Substitutions in a nanobody against a Methylobacterium DUF6894 protein

The target was a DUF6894 domain-containing protein from Methylobacterium, possibly a single domain of it: MLRYFFDVHDSGPQFDDTGTELAGPDEAYAKAKSLLPDIASELIPTGGDQRMFMVLVRDENGHAVYSATLAFAGQRLQR

The starting design was a 126-residue nanobody (VHH): DVQLVESGGGLVQAGGSLRVSCAASGRTLSKGYMGWFRQAPGKEREFVAAIKWSDGSTYYADSVKGRFTISRDSAKNTVYLQMNSLKPEDTAVYYCAAGFGVSESDVGYGYVWLYWGQGTQVTVSS

The two are predicted to dock like this:
């Protein structure tokens, strides 16, 4: 098992200080991809019309090994 | 943004009880977890307890099982930690945290804790 850290950036960085033990990098990539929509679904409804979420995966040595980004842009149409 | 505010910390004698609370601003993390960590001076932050928001399932570190109880009030977006049979080694700053499961398996594993409170001091005197 290897430990991976999932940093989240939405309005500023939220660094993962605890980490998660996973079987390897393929599992870490998959978890980052599932994490991002979960965060977005919780936070977009309560925020503004412009949101960007990024997950940065770091390994035990502090090296970034994966990043994923999800952007939301809504527009009010009154006419 | 989720903001967490702890309250209820204080000084208590060994063998006593104390309840700490954590209120989340805004919406709850309906797909996530809330939990408690603690950090004593000169030690690493350690997991204490977590509750899954969707179904109320509870999870505890071995060092606190049988003595601590985590619970929630969904209407108030608040999680509680009832600490009984307190020992001097329970002295720490207690942090509320909220996050998401990375793996839906065991307690203390597969969680990403994204939002943290400022902490509340719990001191257990002998």
């Amino acid at each position: 098992m290897l430990r991976y850290f999932f940093d989240v950036h939405d309005s500023g960085p939220q660094f993962d200080d605890t980490g998660t033990e996973l079987a390897g990098p393929d599992e870490a990539y998959a978890k980052a991809k599932s994490l991002l929509p979960d965060i977005a679904s919780e936070l977009i409804p309560t925020g503004g019309d412009q949101r960007m979420f990024m997950v940065l995966v770091r390994d035990e040595n502090g090296h970034a090994v994966y990043s994923a980004t999800l952007a939301f842009a809504g527009q009010r149409l009154q006419r | 943004d989720v903001q967490l505010v702890e309250s209820g910390g204080g000084l208590v004698q060994a063998g006593g009880s104390l309840r700490v609370s954590c209120a989340a601003s805004g919406r709850t993390l309906s797909k996530g977890y809330m939990g408690w960590f603690r950090q004593a001076p000169g030690k690493e932050r350690e997991f204490v307890a977590a509750i899954k928001w969707s179904d109320g399932s509870t999870y505890y570190a071995d060092s606190v099982k049988g003595r601590f109880t985590i619970s929630r009030d969904s209407a108030k977006n608040t999680v509680y930690l009832q600490m009984n049979s307190l020992k001097p080694e329970d002295t720490a700053v207690y942090y509320c945290a909220a996050g998401f499961g990375v793996s839906e398996s065991d307690v203390g594993y597969g969680y990403v804790w994204l939002y943290w409170g400022q902490g509340t001091q719990v001191t257990v005197s002998s």

The nanobody had no well-defined position on the target at the outset. All structures and effects on binding here are computed estimates, not measurements. Numbering is sequential along each chain rather than by an antibody scheme, and each mutant was built on and compared with the running best.

1. With T28D/Y115T introduced, predicted affinity fell. The mutant added a negative charge to CDR1 and removed an aromatic ring from CDR3. Neither design had a dependable pose, so contacts could not explain the decline, and the starting design remained the running best.

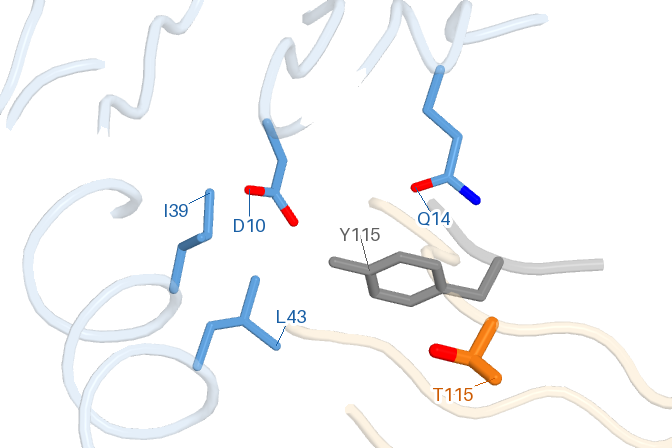
Y115T near target D10, Q14, I39 and L43, with the old side chain gray, the new one orange and target residues blue. Dashes in these pictures mark polar contacts in a single prediction; the discussion ignores those that don't recur across predictions.

2. K31H/V102H made the nanobody bind worse in the prediction. Histidine replaced a positive side chain in CDR1 and a hydrophobic one in CDR3. The placement remained uncertain, leaving no structural explanation, and both substitutions were dropped.

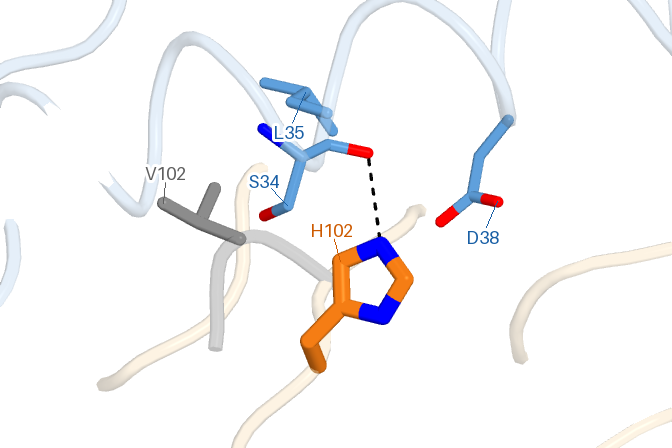
V102H near target S34, L35 and D38, with the old binder laid onto the new pose.

3. R27A/G32I pushed predicted binding upward, and the mutant became the running best. A defined pose emerged, with CDR1 against a target helix. Binder A27 grazed target E42, L43 and T46, while the backbone of binder I32 hydrogen-bonded to E42. Removing a long arginine may have made room, or replacing glycine may have steadied the loop.

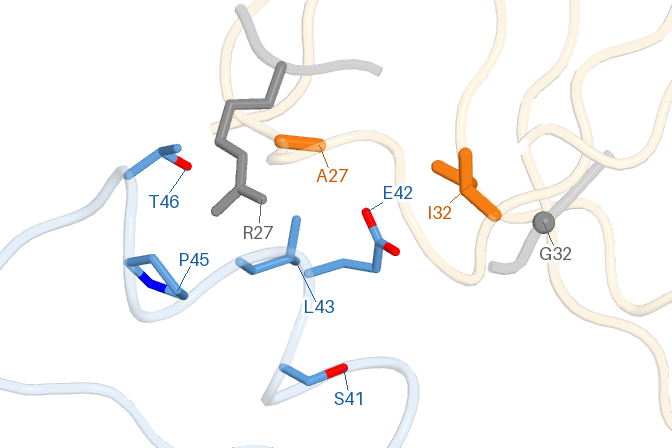
R27A/G32I near target S41, E42, L43, P45 and T46.

4. When L29F/S30R was made, the nanobody was expected to bind better, and both substitutions were kept. These CDR1 positions retained their backbone hydrogen bonds to target E42. The serine's side-chain bond to E42 disappeared, but the backbone of binder T28 gained one. Since neither new side chain made a clear contact, the benefit may have come from loop shape.

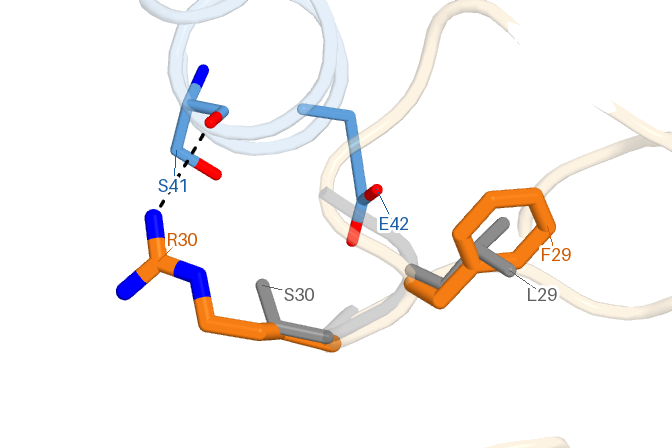
L29F/S30R near target S41 and E42.

5. In the presence of I32K/Y115D, predicted binding appeared greatly diminished. Binder I32 had only brushed target E42, whereas Y115 in CDR3 had hydrogen-bonded to target D10 and packed against Q14. The mutant lost its defined pose and was discarded. An aspartate near D10 could have been repelled, although the lysine may also have contributed.

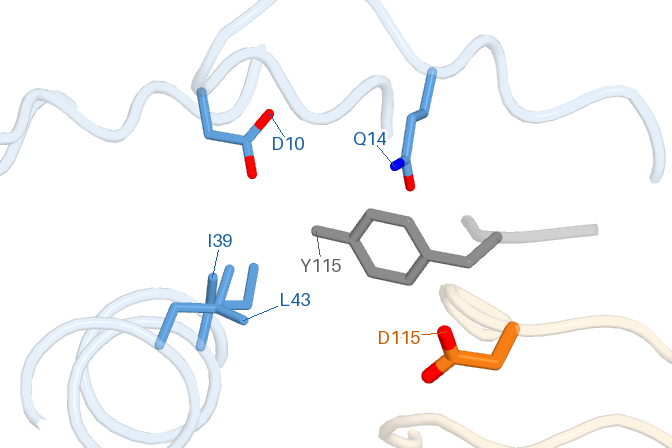
Y115D near target D10, Q14, I39 and L43.

6. With F29V/G110M/Y115F introduced, computed affinity fell sharply, and the running best stood. Previously, the F29 backbone had bonded to target E42, G110 in CDR3 had skimmed target T20, and Y115 had contacted target D10 and Q14. No reliable pose survived a smaller residue at 29, a bulkier one at 110 and removal of the tyrosine hydroxyl, and the responsible change was unclear.

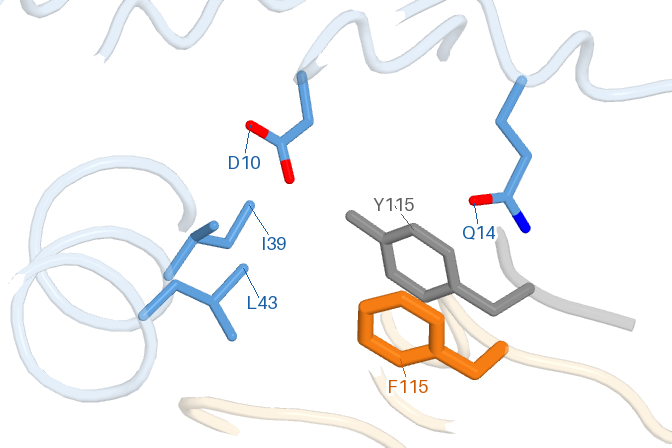
Y115F near target D10, Q14, I39 and L43.

7. K31R/Y111F/L114I made the nanobody a weaker predicted binder and was set aside. Arginine preserved binder K31's salt bridge to target D38, and position 111 remained peripheral. In CDR3, I114 still packed against target V8 and I39 but no longer Q14. Binder V102 lost its contacts with target T20, K31 and L35, apparently outweighing gains by binder I32 at E42 and V112 at L35.

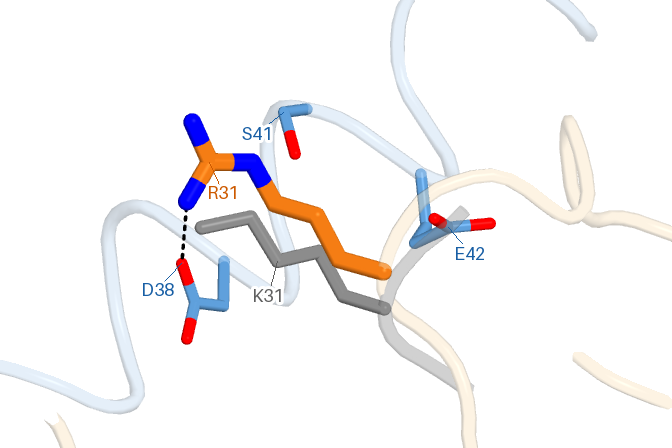
K31R near target D38, S41 and E42.

8. T28L/G110Q left predicted binding about where it was, so the running best was unchanged. Leucine kept the backbone bonds to target E42 but traded threonine's side-chain hydrogen bond for extra packing against target T46. Glutamine packed against target T20, which glycine had hardly reached. These gains and losses may have cancelled out.

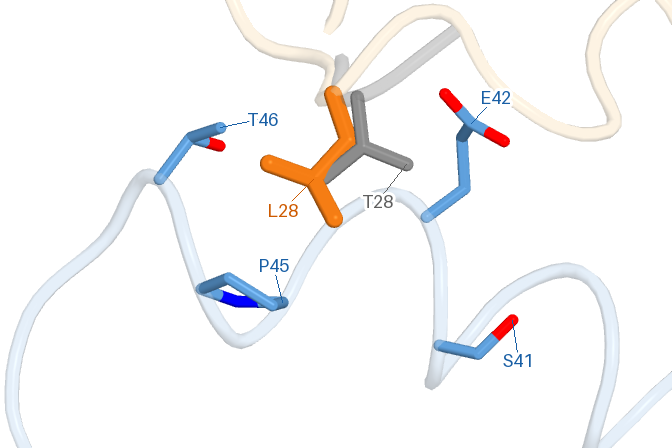
T28L near target S41, E42, P45 and T46.

9. When F29M/F100I was made, the nanobody was expected to bind worse, and neither substitution was retained. M29 kept the backbone bond to target E42. In CDR3, F100 had spanned target L35, D38, I39 and E42, but isoleucine missed L35, and binder V102 again lost its contacts with target T20, K31 and L35. A broad ring probably covered this helical surface better, though F29M could share the blame.

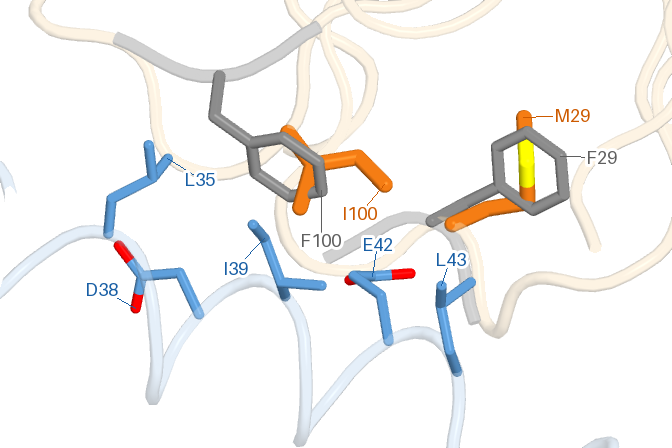
F29M/F100I near target L35, D38, I39, E42 and L43.

10. In the presence of G101A/V107T/Y115F, predicted binding appeared enhanced, giving a new running best. Within CDR3, A101 lightly touched target L35, which glycine had not, and position 107 still made no steady contact. F115 exchanged tyrosine's contacts with target D10 and Q14 for hydrophobic packing against L43. Binder V102 shifted from target L35 to F6, while V112 took up L35 and I32 packed against E42. No single substitution could be credited, but Y115F alone seemed an unlikely explanation for mutant 6.

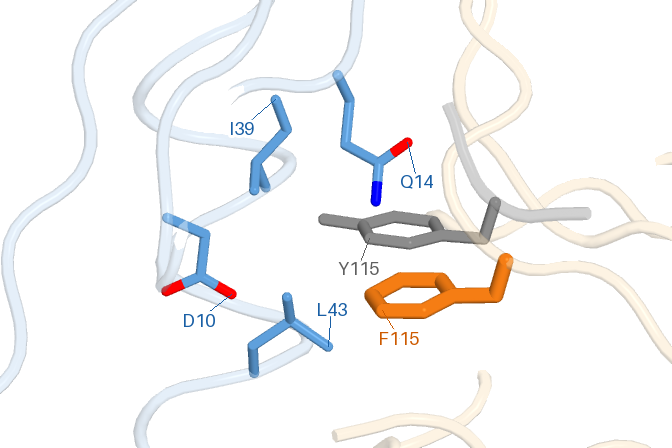
Y115F near target D10, Q14, I39 and L43.

11. With I32V/S103R introduced, predicted affinity held steady, and the mutant was not adopted. Valine packed against target E42 as isoleucine had. In CDR3, S103 had only grazed target T20, whereas arginine formed a salt bridge with target E27 and a hydrogen bond to the E21 backbone. The cost of desolvating and ordering a flexible arginine may have offset these bonds.

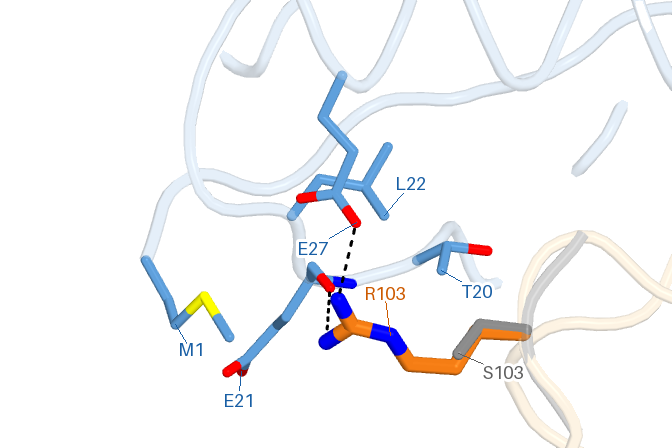
S103R near target T20, E21, L22 and E27.

12. S103D/Y111F made the nanobody bind better in the prediction, and both were carried forward. In place of serine's glancing contact with target T20, aspartate packed against target K31 and formed a salt bridge, despite the nearby negative charge of target E27. Like tyrosine, F111 only brushed target D16 and T20, and binder L114 lost a backbone bond to Q14. The salt bridge was the likeliest source of the gain, though it was not tested alone.

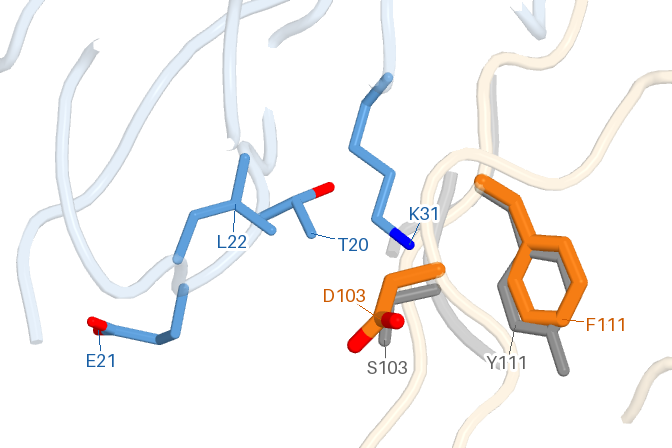
S103D/Y111F near target T20, E21, L22 and K31.

13. K31H/F100L pushed predicted binding steeply downward, leaving the running best in place. Histidine hydrogen-bonded to target S41 but gave up the lysine's salt bridge to D38. Leucine kept packing against target D38 and I39 but lost E42, and binder L114 came away from Q14 and I39. The result suggested that the positive charge, the ring or both mattered along this helix.

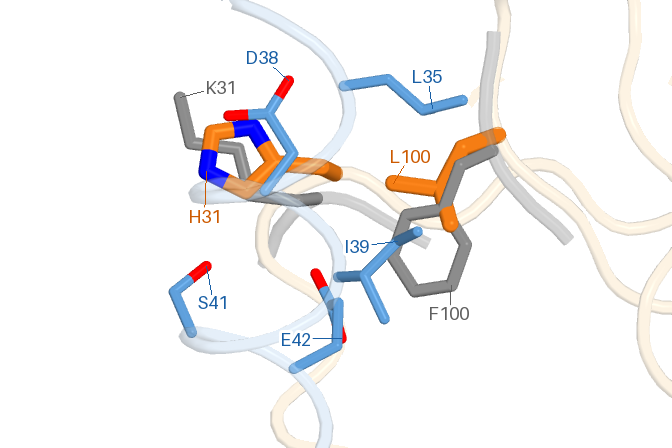
K31H/F100L near target L35, D38, I39, S41 and E42.

14. When F29M/V112N was made, the nanobody was expected to bind far worse, and the mutant was rejected. Position 29 again kept its backbone bond to target E42. Binder V112 had packed against target F6, V8 and L35, a hydrophobic patch where strand meets helix. Asparagine replaced that packing with a hydrogen bond to the F6 backbone, probably a poor exchange, though F29M had also featured in the decline of mutant 9.

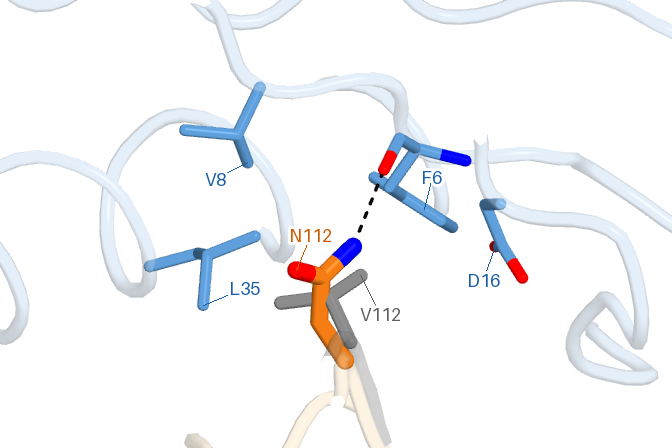
V112N near target F6, V8, D16 and L35.

15. In the presence of I32L/L114K, predicted binding appeared diminished, and the running best stayed. L32 preserved packing against target E42. K114 still lay against target V8 and Q14 and gained a salt bridge to D10 and a backbone bond to Q14, but it lost I39. Binder V112 also lost its packing against target F6 and L35. The new polar bonds apparently did not repay the hydrophobic losses.

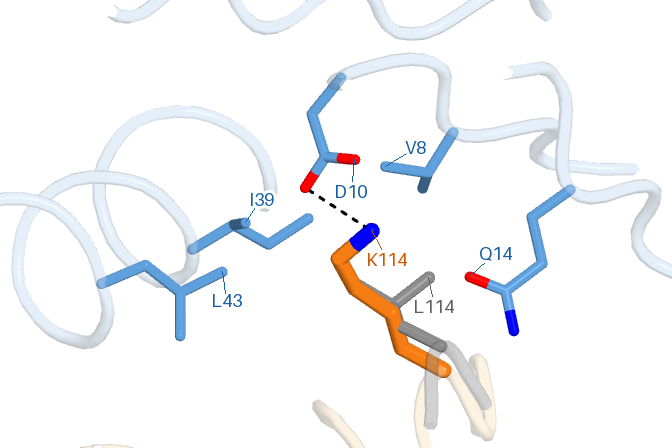
L114K near target V8, D10, Q14, I39 and L43.

16. With V112A/L114I introduced, predicted affinity fell heavily, and both substitutions were dropped. I114 retained leucine's contacts with target V8, Q14 and I39, but A112 lost V8 and scarcely reached F6 and L35. New contacts elsewhere, with target D17, T18 and G19, did not compensate. An underfilled hydrophobic patch was the likeliest cause, although L114I had also been part of the weaker mutant 7.

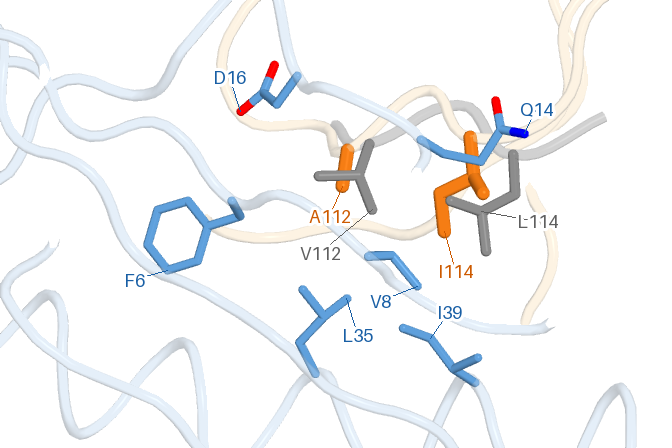
V112A/L114I near target F6, V8, Q14, D16, L35 and I39.

The best design overall was mutant 12, which carried R27A/L29F/S30R/G32I/G101A/S103D/V107T/Y111F/Y115F. It had a confidently modelled interface and was predicted to bind far better than the starting design.

Its sequence was: DVQLVESGGGLVQAGGSLRVSCAASGATFRKIYMGWFRQAPGKEREFVAAIKWSDGSTYYADSVKGRFTISRDSAKNTVYLQMNSLKPEDTAVYYCAAGFAVDESDTGYGFVWLFWGQGTQVTVSS

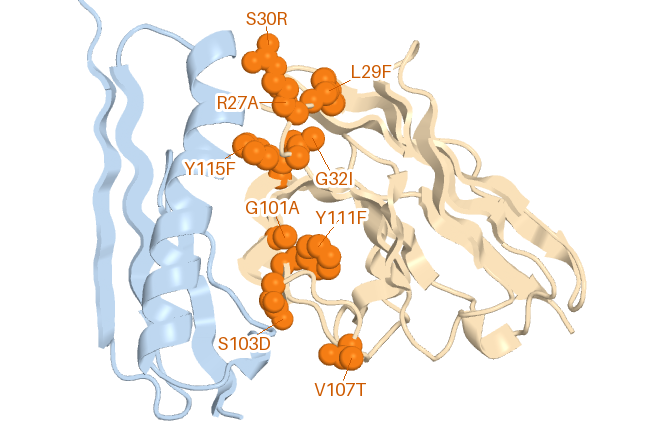
The final complex, with the target pale blue, the binder pale orange and side chains that differ from the start as orange spheres.

The predictions favored a CDR1 whose backbone, from T28 to K31, hydrogen-bonded to target E42, flanked by a small A27 and a branched hydrophobic residue at 32. In CDR3 they favored nonpolar side chains: F100 on target D38, I39 and E42, V102 on F6, T20 and K31, V112 on F6, V8 and L35, L114 on V8, Q14 and I39, and F115 on L43. Complementary charges completed the site, with positive binder K31 facing target D38 and negative binder D103 facing target K31.

Because substitutions always came in groups, the cautions were inferences. The predictions argued against a smaller or polar residue at binder position 112, loss of the ring at 29, 100 or 115, histidine at 31, and lysine or isoleucine at 114. Above all, they favored keeping the target's hydrophobic patch covered over trading that packing for a new hydrogen bond or salt bridge.